The target is an HTH arsR-type domain-containing protein from an unclassified Sphingomonas.

Target sequence: MNSERIPTILAAAGHPTRFEVLRLLSGEKDGLAAGEIGRRLEVGQSTLSSHLKKLADADLVSTTRSGTTISYRLNRSTAEAVGKAMTEL

Starting nanobody binder, numbered sequentially along the chain: QVQLVESGGGLVQAGDSLRLACAASGITGGIASMGWFRQAPGKEREYIAQIIWSVGFTTYADSVKGRYTISRDNAKNTAYLQMNSLKPEDTANYYCAARGISVDDYGVIVTEYWGQGTQVTVSS

The two are predicted to dock like this:
């Protein structure tokens, strides 16, 4: 059952830009705003927003809102569950 | 406005099955995931199961693995929890939770929503 689902989650995480987003967020436990993510990865705002939506669709990111700022974090629960599923193939 | 409505709870006997449903409305950017938690009197809320919505990837707490199955109907924005071989220890208030996506002028937001709960009572 889950083994058939793993490819789709991996495809969400496997795009070069999206994977770099996940790596960046893994080192930032307090999260990063989209502007900072875009600056560090040299990715434009609209392109990054599309990638963040795809990561959210796969439940790979969490968010915190403070006023007009949205900070993004890795959803470690999902990452760990997928990692465990990969090791149990 | 986002709403999660649970249904399907009730009183059953040990060994019986129940199917809970949680219908989500108002989530404009789609559902990231939905899941179930339960809370028995005098105990902390316990994670039960989750489904990642776009892909159907499921996870389960060890206490229910093999007895419970989570599933979804995309067209109805509804998650189901099939509970088999119920035991008195499964007696609890069962809560649906969803992580919903929205997009506004400031970005992509993932928000956690909770239902009001549905009571499951398993008698011996």
């Amino acid at each position: 059952m889950n083994s058939e689902r793993i490819p789709t989650i991996l495809a969400a995480a496997g795009h070069p830009t999206r994977f770099e987003v996940l790596r960046l967020l893994s080192g930032e436990k307090d999260g990063l705003a989209a502007g900072e993510i875009g600056r560090r990865l040299e990715v434009g705002q609209s392109t990054l927003s599309s990638h963040l939506k795809k990561l959210a669709d796969a439940d790979l990111v969490s968010t915190t809102r403070s006023g007009t700022t949205i900070s993004y974090r890795l959803n470690r629960s999902t990452a760990e569950a997928v990692g465990k599923a990969m090791t149990e193939l | 406005q986002v709403q999660l409505v649970e249904s399907g709870g009730g009183l059953v006997q040990a060994g019986d099955s129940l199917r809970l449903a949680c219908a989500a409305s108002g989530i404009t950017g789609g559902i990231a995931s939905m899941g179930w938690f339960r809370q028995a009197p005098g105990k902390e809320r316990e994670y039960i199961a989750q489904i990642i919505w776009s892909v159907g990837f499921t996870t389960y707490a060890d206490s229910v693995k093999g007895r419970y199955t989570i599933s979804r109907d995309n067209a109805k924005n509804t998650a189901y929890l099939q509970m088999n071989s119920l035991k008195p220890e499964d007696t609890a208030n069962y809560y649906c939770a969803a992580r919903g996506i929205s997009v506004d002028d400031y970005g992509v937001i993932v928000t956690e929503y909770w239902g009001q709960g549905t009571q499951v009572t398993v008698s011996s």

All structures and binding changes here are computed predictions, not measurements.

Are I52Y and T58D, together in the binder's CDR2, worth making?

Result: Probably not; binding is predicted to fall sharply. Y52 reaches target I9 and hydrogen-bonds to T78, but leaves A58. D58 gives up both of threonine's hydrogen bonds to target N2, and binder S54 loses its bond to the target's D57 backbone. These losses may outweigh the gains, though neither edit can be blamed alone.

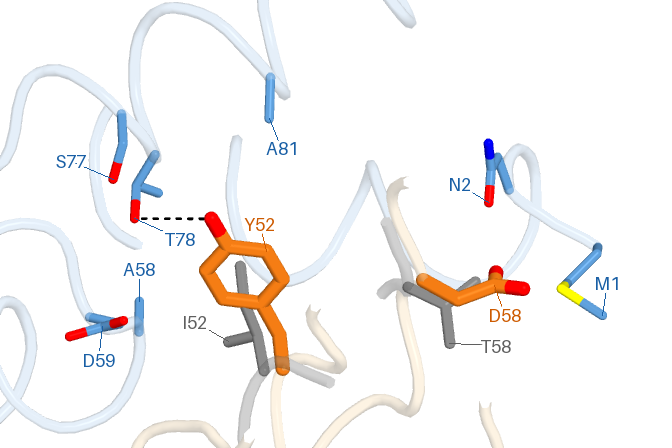
I52Y and T58D near target N2, A58, D59 and T78, with old side chains gray, new ones orange and target residues blue. In every panel, a dashed line is a polar contact in that particular model; only those that persist from model to model count as bonds in the text.

True or false: compared with the running best, Q50K in CDR2 changes predicted binding very little.

Result: False; predicted binding improves. Q50 only grazes target D59, whereas K50 forms a salt bridge with it and hydrogen-bonds to S77 and T78. Binder T59 also settles against target A81. A long, positive side chain seems well suited to an acid with polar neighbours. Q50K joins the running best.

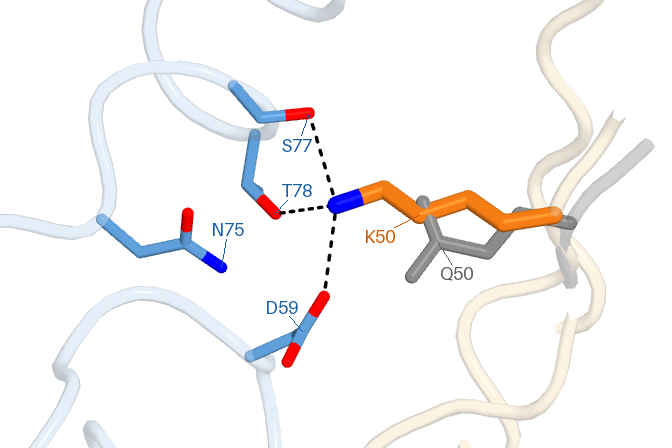
Q50K beside target D59, N75, S77 and T78.

Is F57Y in CDR2 likely to strengthen binding?

Result: No, it probably weakens it greatly. F57 lies against target N2, R5, I9, A81, V82 and A85, a largely nonpolar helical surface. Y57 adds I6 and a hydrogen bond to the A81 backbone, but no longer packs against A81, V82 or A85. The hydroxyl seems to cost more in packing than its bond repays. F57 stays.

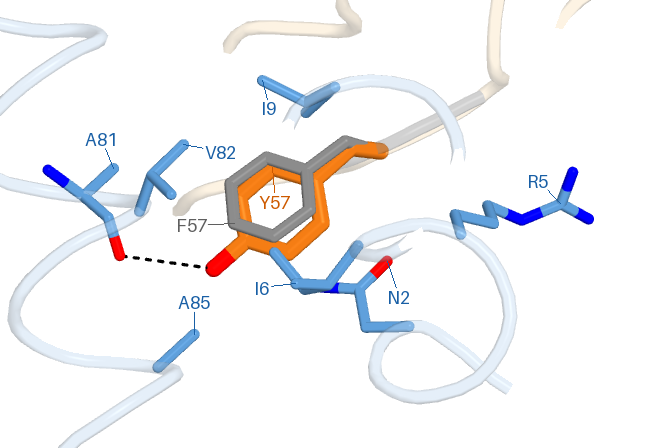
F57Y among target N2, R5, I6, I9, A81, V82 and A85.

Weaker or stronger, by prediction: the binder with V110L in CDR3?

Result: Much weaker. V110 rests against target T63, in a strand, and shares a backbone hydrogen bond with it. Leucine keeps the bond but packs against A56 instead. Its longer side chain may fit less well beside the strand, so valine stays.

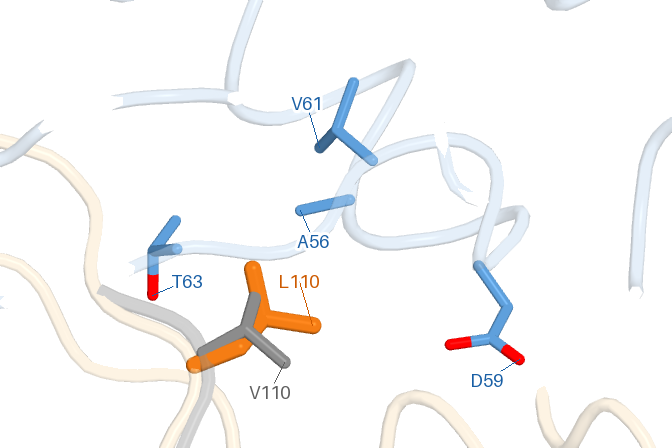
V110L near target A56, V61 and T63.

Should I expect R99F in CDR3 to boost binding?

Result: No, expect a steep decline. R99 makes a salt bridge with target D59 and hydrogen bonds to S62 and the V61 backbone. Phenylalanine can supply none of these and finds no lasting contact, which likely explains the drop. The running best keeps R99.

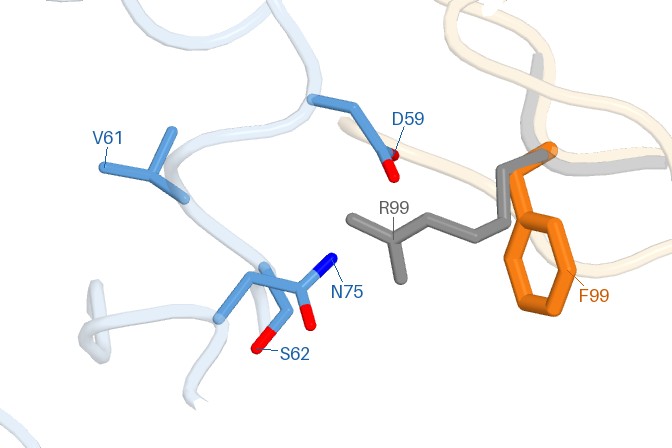
R99F beside target D59, V61, S62 and N75.

Does pairing G107V with I109D in CDR3 reduce the binder's predicted affinity?

Result: Yes, it seems to decrease greatly. In the running best, G107 brushes target I70 and Y72, while I109 packs against I70. The variant has no reliable pose, so its contacts are unknown. Valine could restrict a loop that needs glycine's flexibility, or aspartate could be unwelcome against nonpolar I70. Neither edit is kept.

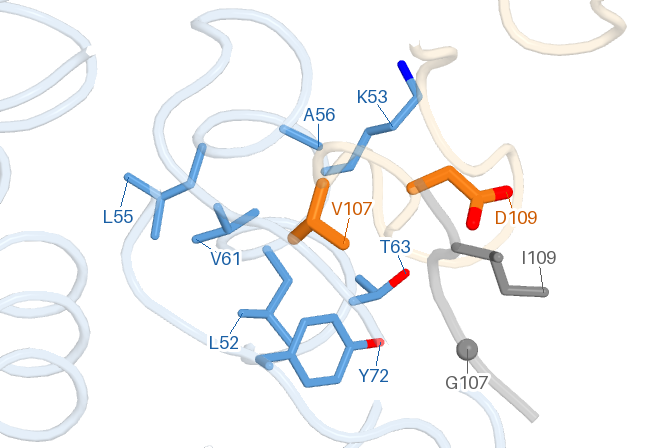
G107V and I109D, laid onto the earlier design's pose, near target K53, A56, T63 and Y72.

What about D104Y with V110I in CDR3: worth it?

Result: Probably not; a large loss of binding is predicted. Y104 forfeits aspartate's salt bridge with target R65 and makes no consistent contact, while binder Y106 leaves target T68. I110 keeps valine's contacts with T63 and adds A56, V61 and S62. The lost charge pair is a plausible cause, but isoleucine's bulk may also contribute. Both edits are dropped.

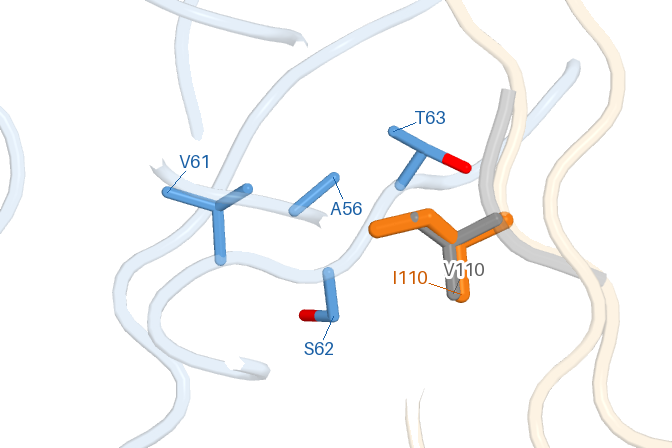
V110I among target A56, V61, S62 and T63.

True or false: compared with the running best, V110A in CDR3 has little effect on predicted binding.

Result: False; predicted binding deteriorates badly. A110 still packs against target T63 and keeps the backbone bond. Elsewhere, however, binder A32 leaves target D59, and binder S54 and R99 lose their bonds to the target backbone at D57 and V61. Since both shrinking and enlarging it fare poorly, valine's shape may help seat the wider interface. V110 stays.

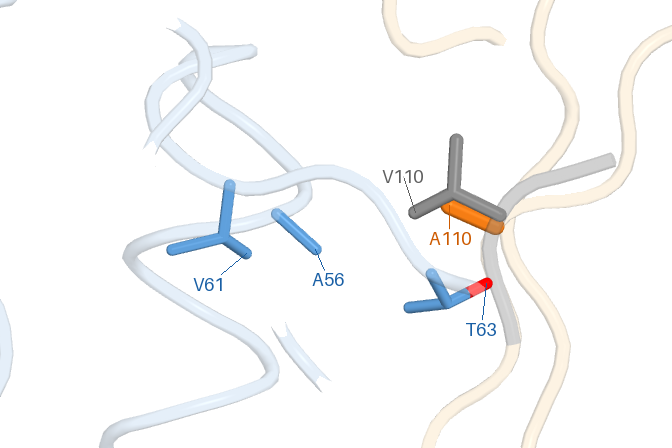
V110A near target A56, V61 and T63.

Is T58N in CDR2 likely to strengthen binding?

Result: No, it is probably neutral. Asparagine preserves both hydrogen bonds to target N2, unlike the aspartate tried earlier alongside I52Y. Either small, uncharged polar residue appears to serve. The running best retains T58.

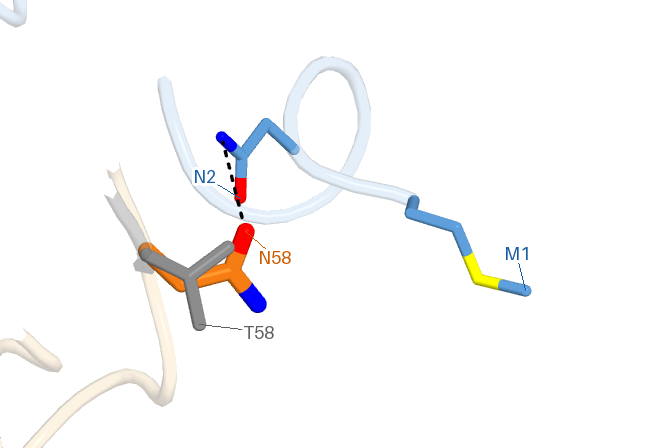
T58N beside target M1 and N2.

Is the binder predicted to be weaker or stronger with S54K in CDR2 and I109L in CDR3?

Result: Stronger. S54 hydrogen-bonds to the backbone of target D57; K54 instead packs against that residue and forms a salt bridge with it, despite the like charge of target K53 nearby. L109 packs against target I70 as isoleucine does. The salt bridge is a tempting explanation, but neither edit is tested alone. Both enter the running best.

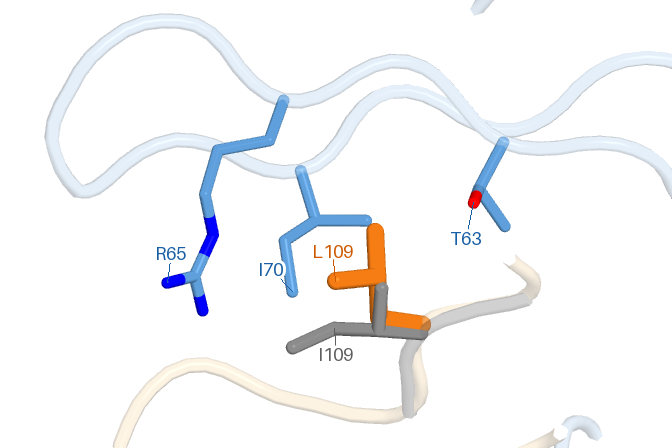
I109L near target T63, R65 and I70.

Should I expect K50R in CDR2 to boost binding?

Result: No, expect essentially no change. Arginine keeps the salt bridge with target D59 and the hydrogen bond to T78, losing the one to S77. This suggests that the positive charge matters more than the bond to S77. K50 stays.

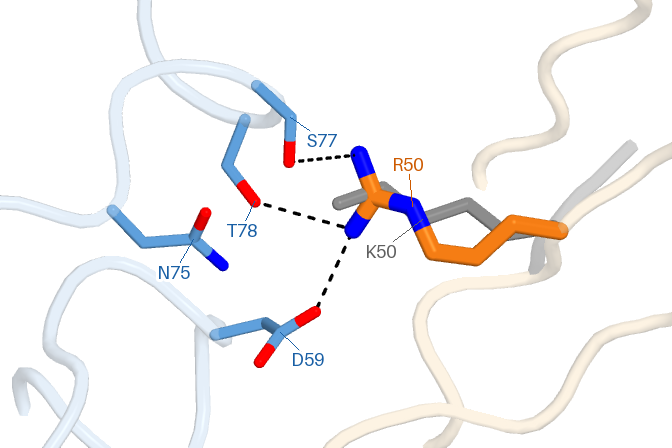
K50R beside target D59, S77 and T78.

Does F57Y in CDR2, combined with V103T in CDR3, reduce predicted affinity?

Result: Yes, it seems to drop steeply. Tyrosine again loses the packing against target A81, V82 and A85, and polar T103 loses valine's contact with target K53. A salt bridge between binder framework residue D62 and target K84 also disappears. F57Y is already costly alone, so the share of V103T is unclear. Neither is carried forward.

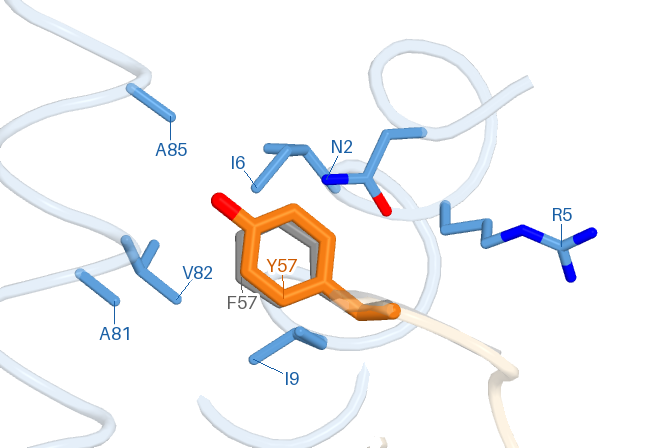
F57Y near target R5, I9, A81, V82 and A85.

Is I101W in CDR3 worth making?

Result: Probably not; predicted binding falls a long way. I101 nestles against K53, A56 and D57 on a target helix. Tryptophan may be too large for this spot, though with no dependable pose for the variant that remains a guess. I101 stays.

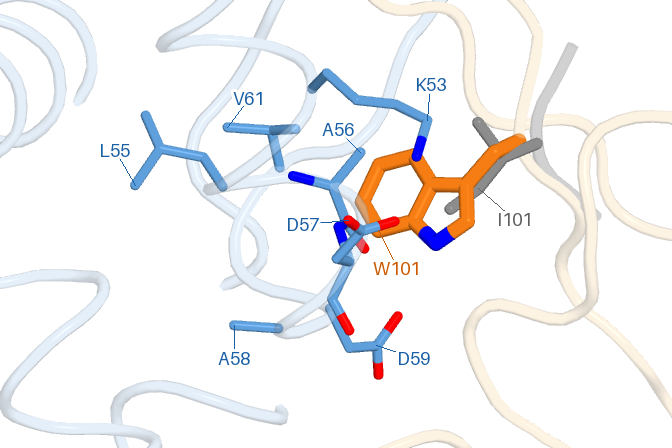
I101W, laid onto the earlier design's pose, near target K53, A56, D57 and D59.

True or false: D104Y with V110E in CDR3 leaves predicted binding close to that of the running best.

Result: False; predicted binding worsens severely. The edits remove the acid that pairs with target R65 and put a charge where valine packs against target T63. Either could be harmful, and the variant's placement is too uncertain to show new contacts. Both are discarded.

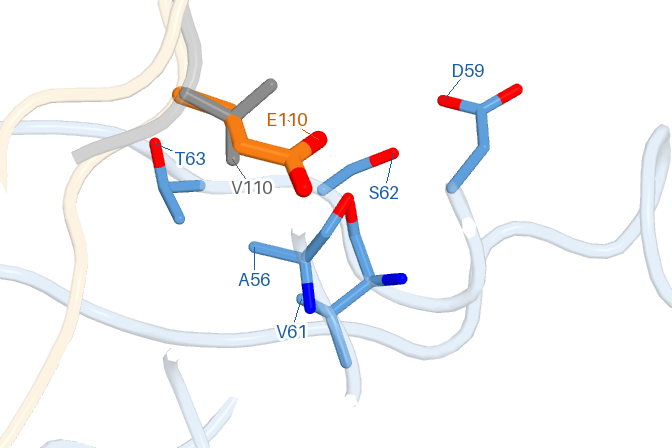
V110E, laid onto the earlier design's pose, near target A56, V61, S62 and T63.

Is V110P in CDR3 likely to strengthen binding?

Result: No, it probably weakens it considerably. Proline lacks a backbone NH and constrains the chain, so it could disrupt valine's backbone pairing with target T63. No trustworthy pose is available to check this. Valine remains.

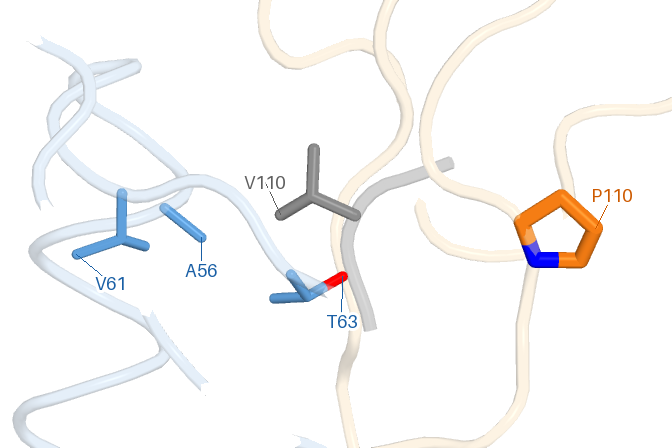
V110P, laid onto the earlier design's pose, near target A56, V61 and T63.

Weaker or stronger, by prediction: the binder with I52L in CDR2 and Y106M in CDR3?

Result: Weaker. L52 keeps isoleucine's contact with target D59 but trades A58 for I9, while M106 packs against target T68 as tyrosine does. These modest shifts do not clearly explain the decline or single out either edit. Neither is kept.

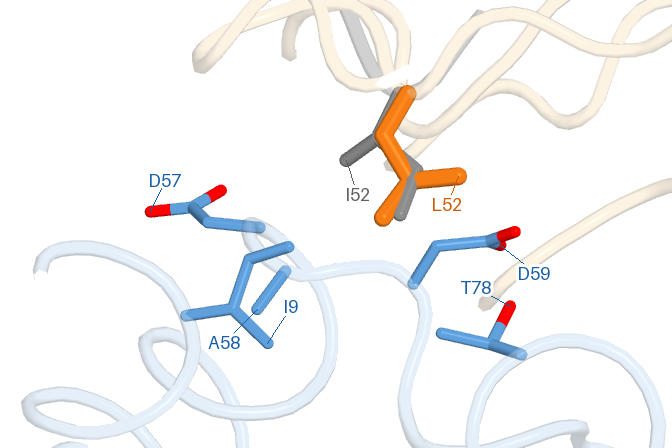
I52L near target I9, A58, D59 and T78.

The best design overall carries Q50K, S54K and I109L, and is predicted to bind far better than the starting nanobody.

Final sequence: QVQLVESGGGLVQAGDSLRLACAASGITGGIASMGWFRQAPGKEREYIAKIIWKVGFTTYADSVKGRYTISRDNAKNTAYLQMNSLKPEDTANYYCAARGISVDDYGVLVTEYWGQGTQVTVSS

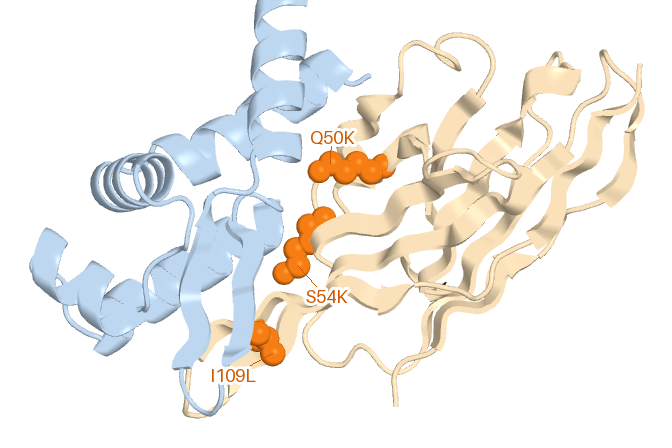
The final complex, with the target pale blue, the binder pale orange and side chains that differ from the start as orange spheres.

What does this target want from a binder?

The predictions favor positive side chains around its acids. Target D59 takes lysine or arginine at binder position 50, together with R99. Binder K54 pairs with target D57, although its benefit is seen only alongside L109. In the other direction, binder D104 pairs with target R65, and both variants lacking it fare poorly, each with a second edit.

They also favor closely fitted nonpolar residues on the binder: F57 against target I9, A81, V82 and A85; I101 against the helix bearing A56; leucine or isoleucine at 109 against I70; and V110 against T63, with its backbone bond intact. Position 58 accepts threonine or asparagine for hydrogen bonding to target N2.

The predictions argue against a hydroxyl on the ring at 57, phenylalanine at 99, tryptophan at 101 and every replacement tried at 110. Changes at 52, 103, 106 and 107, and aspartate at 58 or 109, appear only in losing pairs, so the case against each is less certain.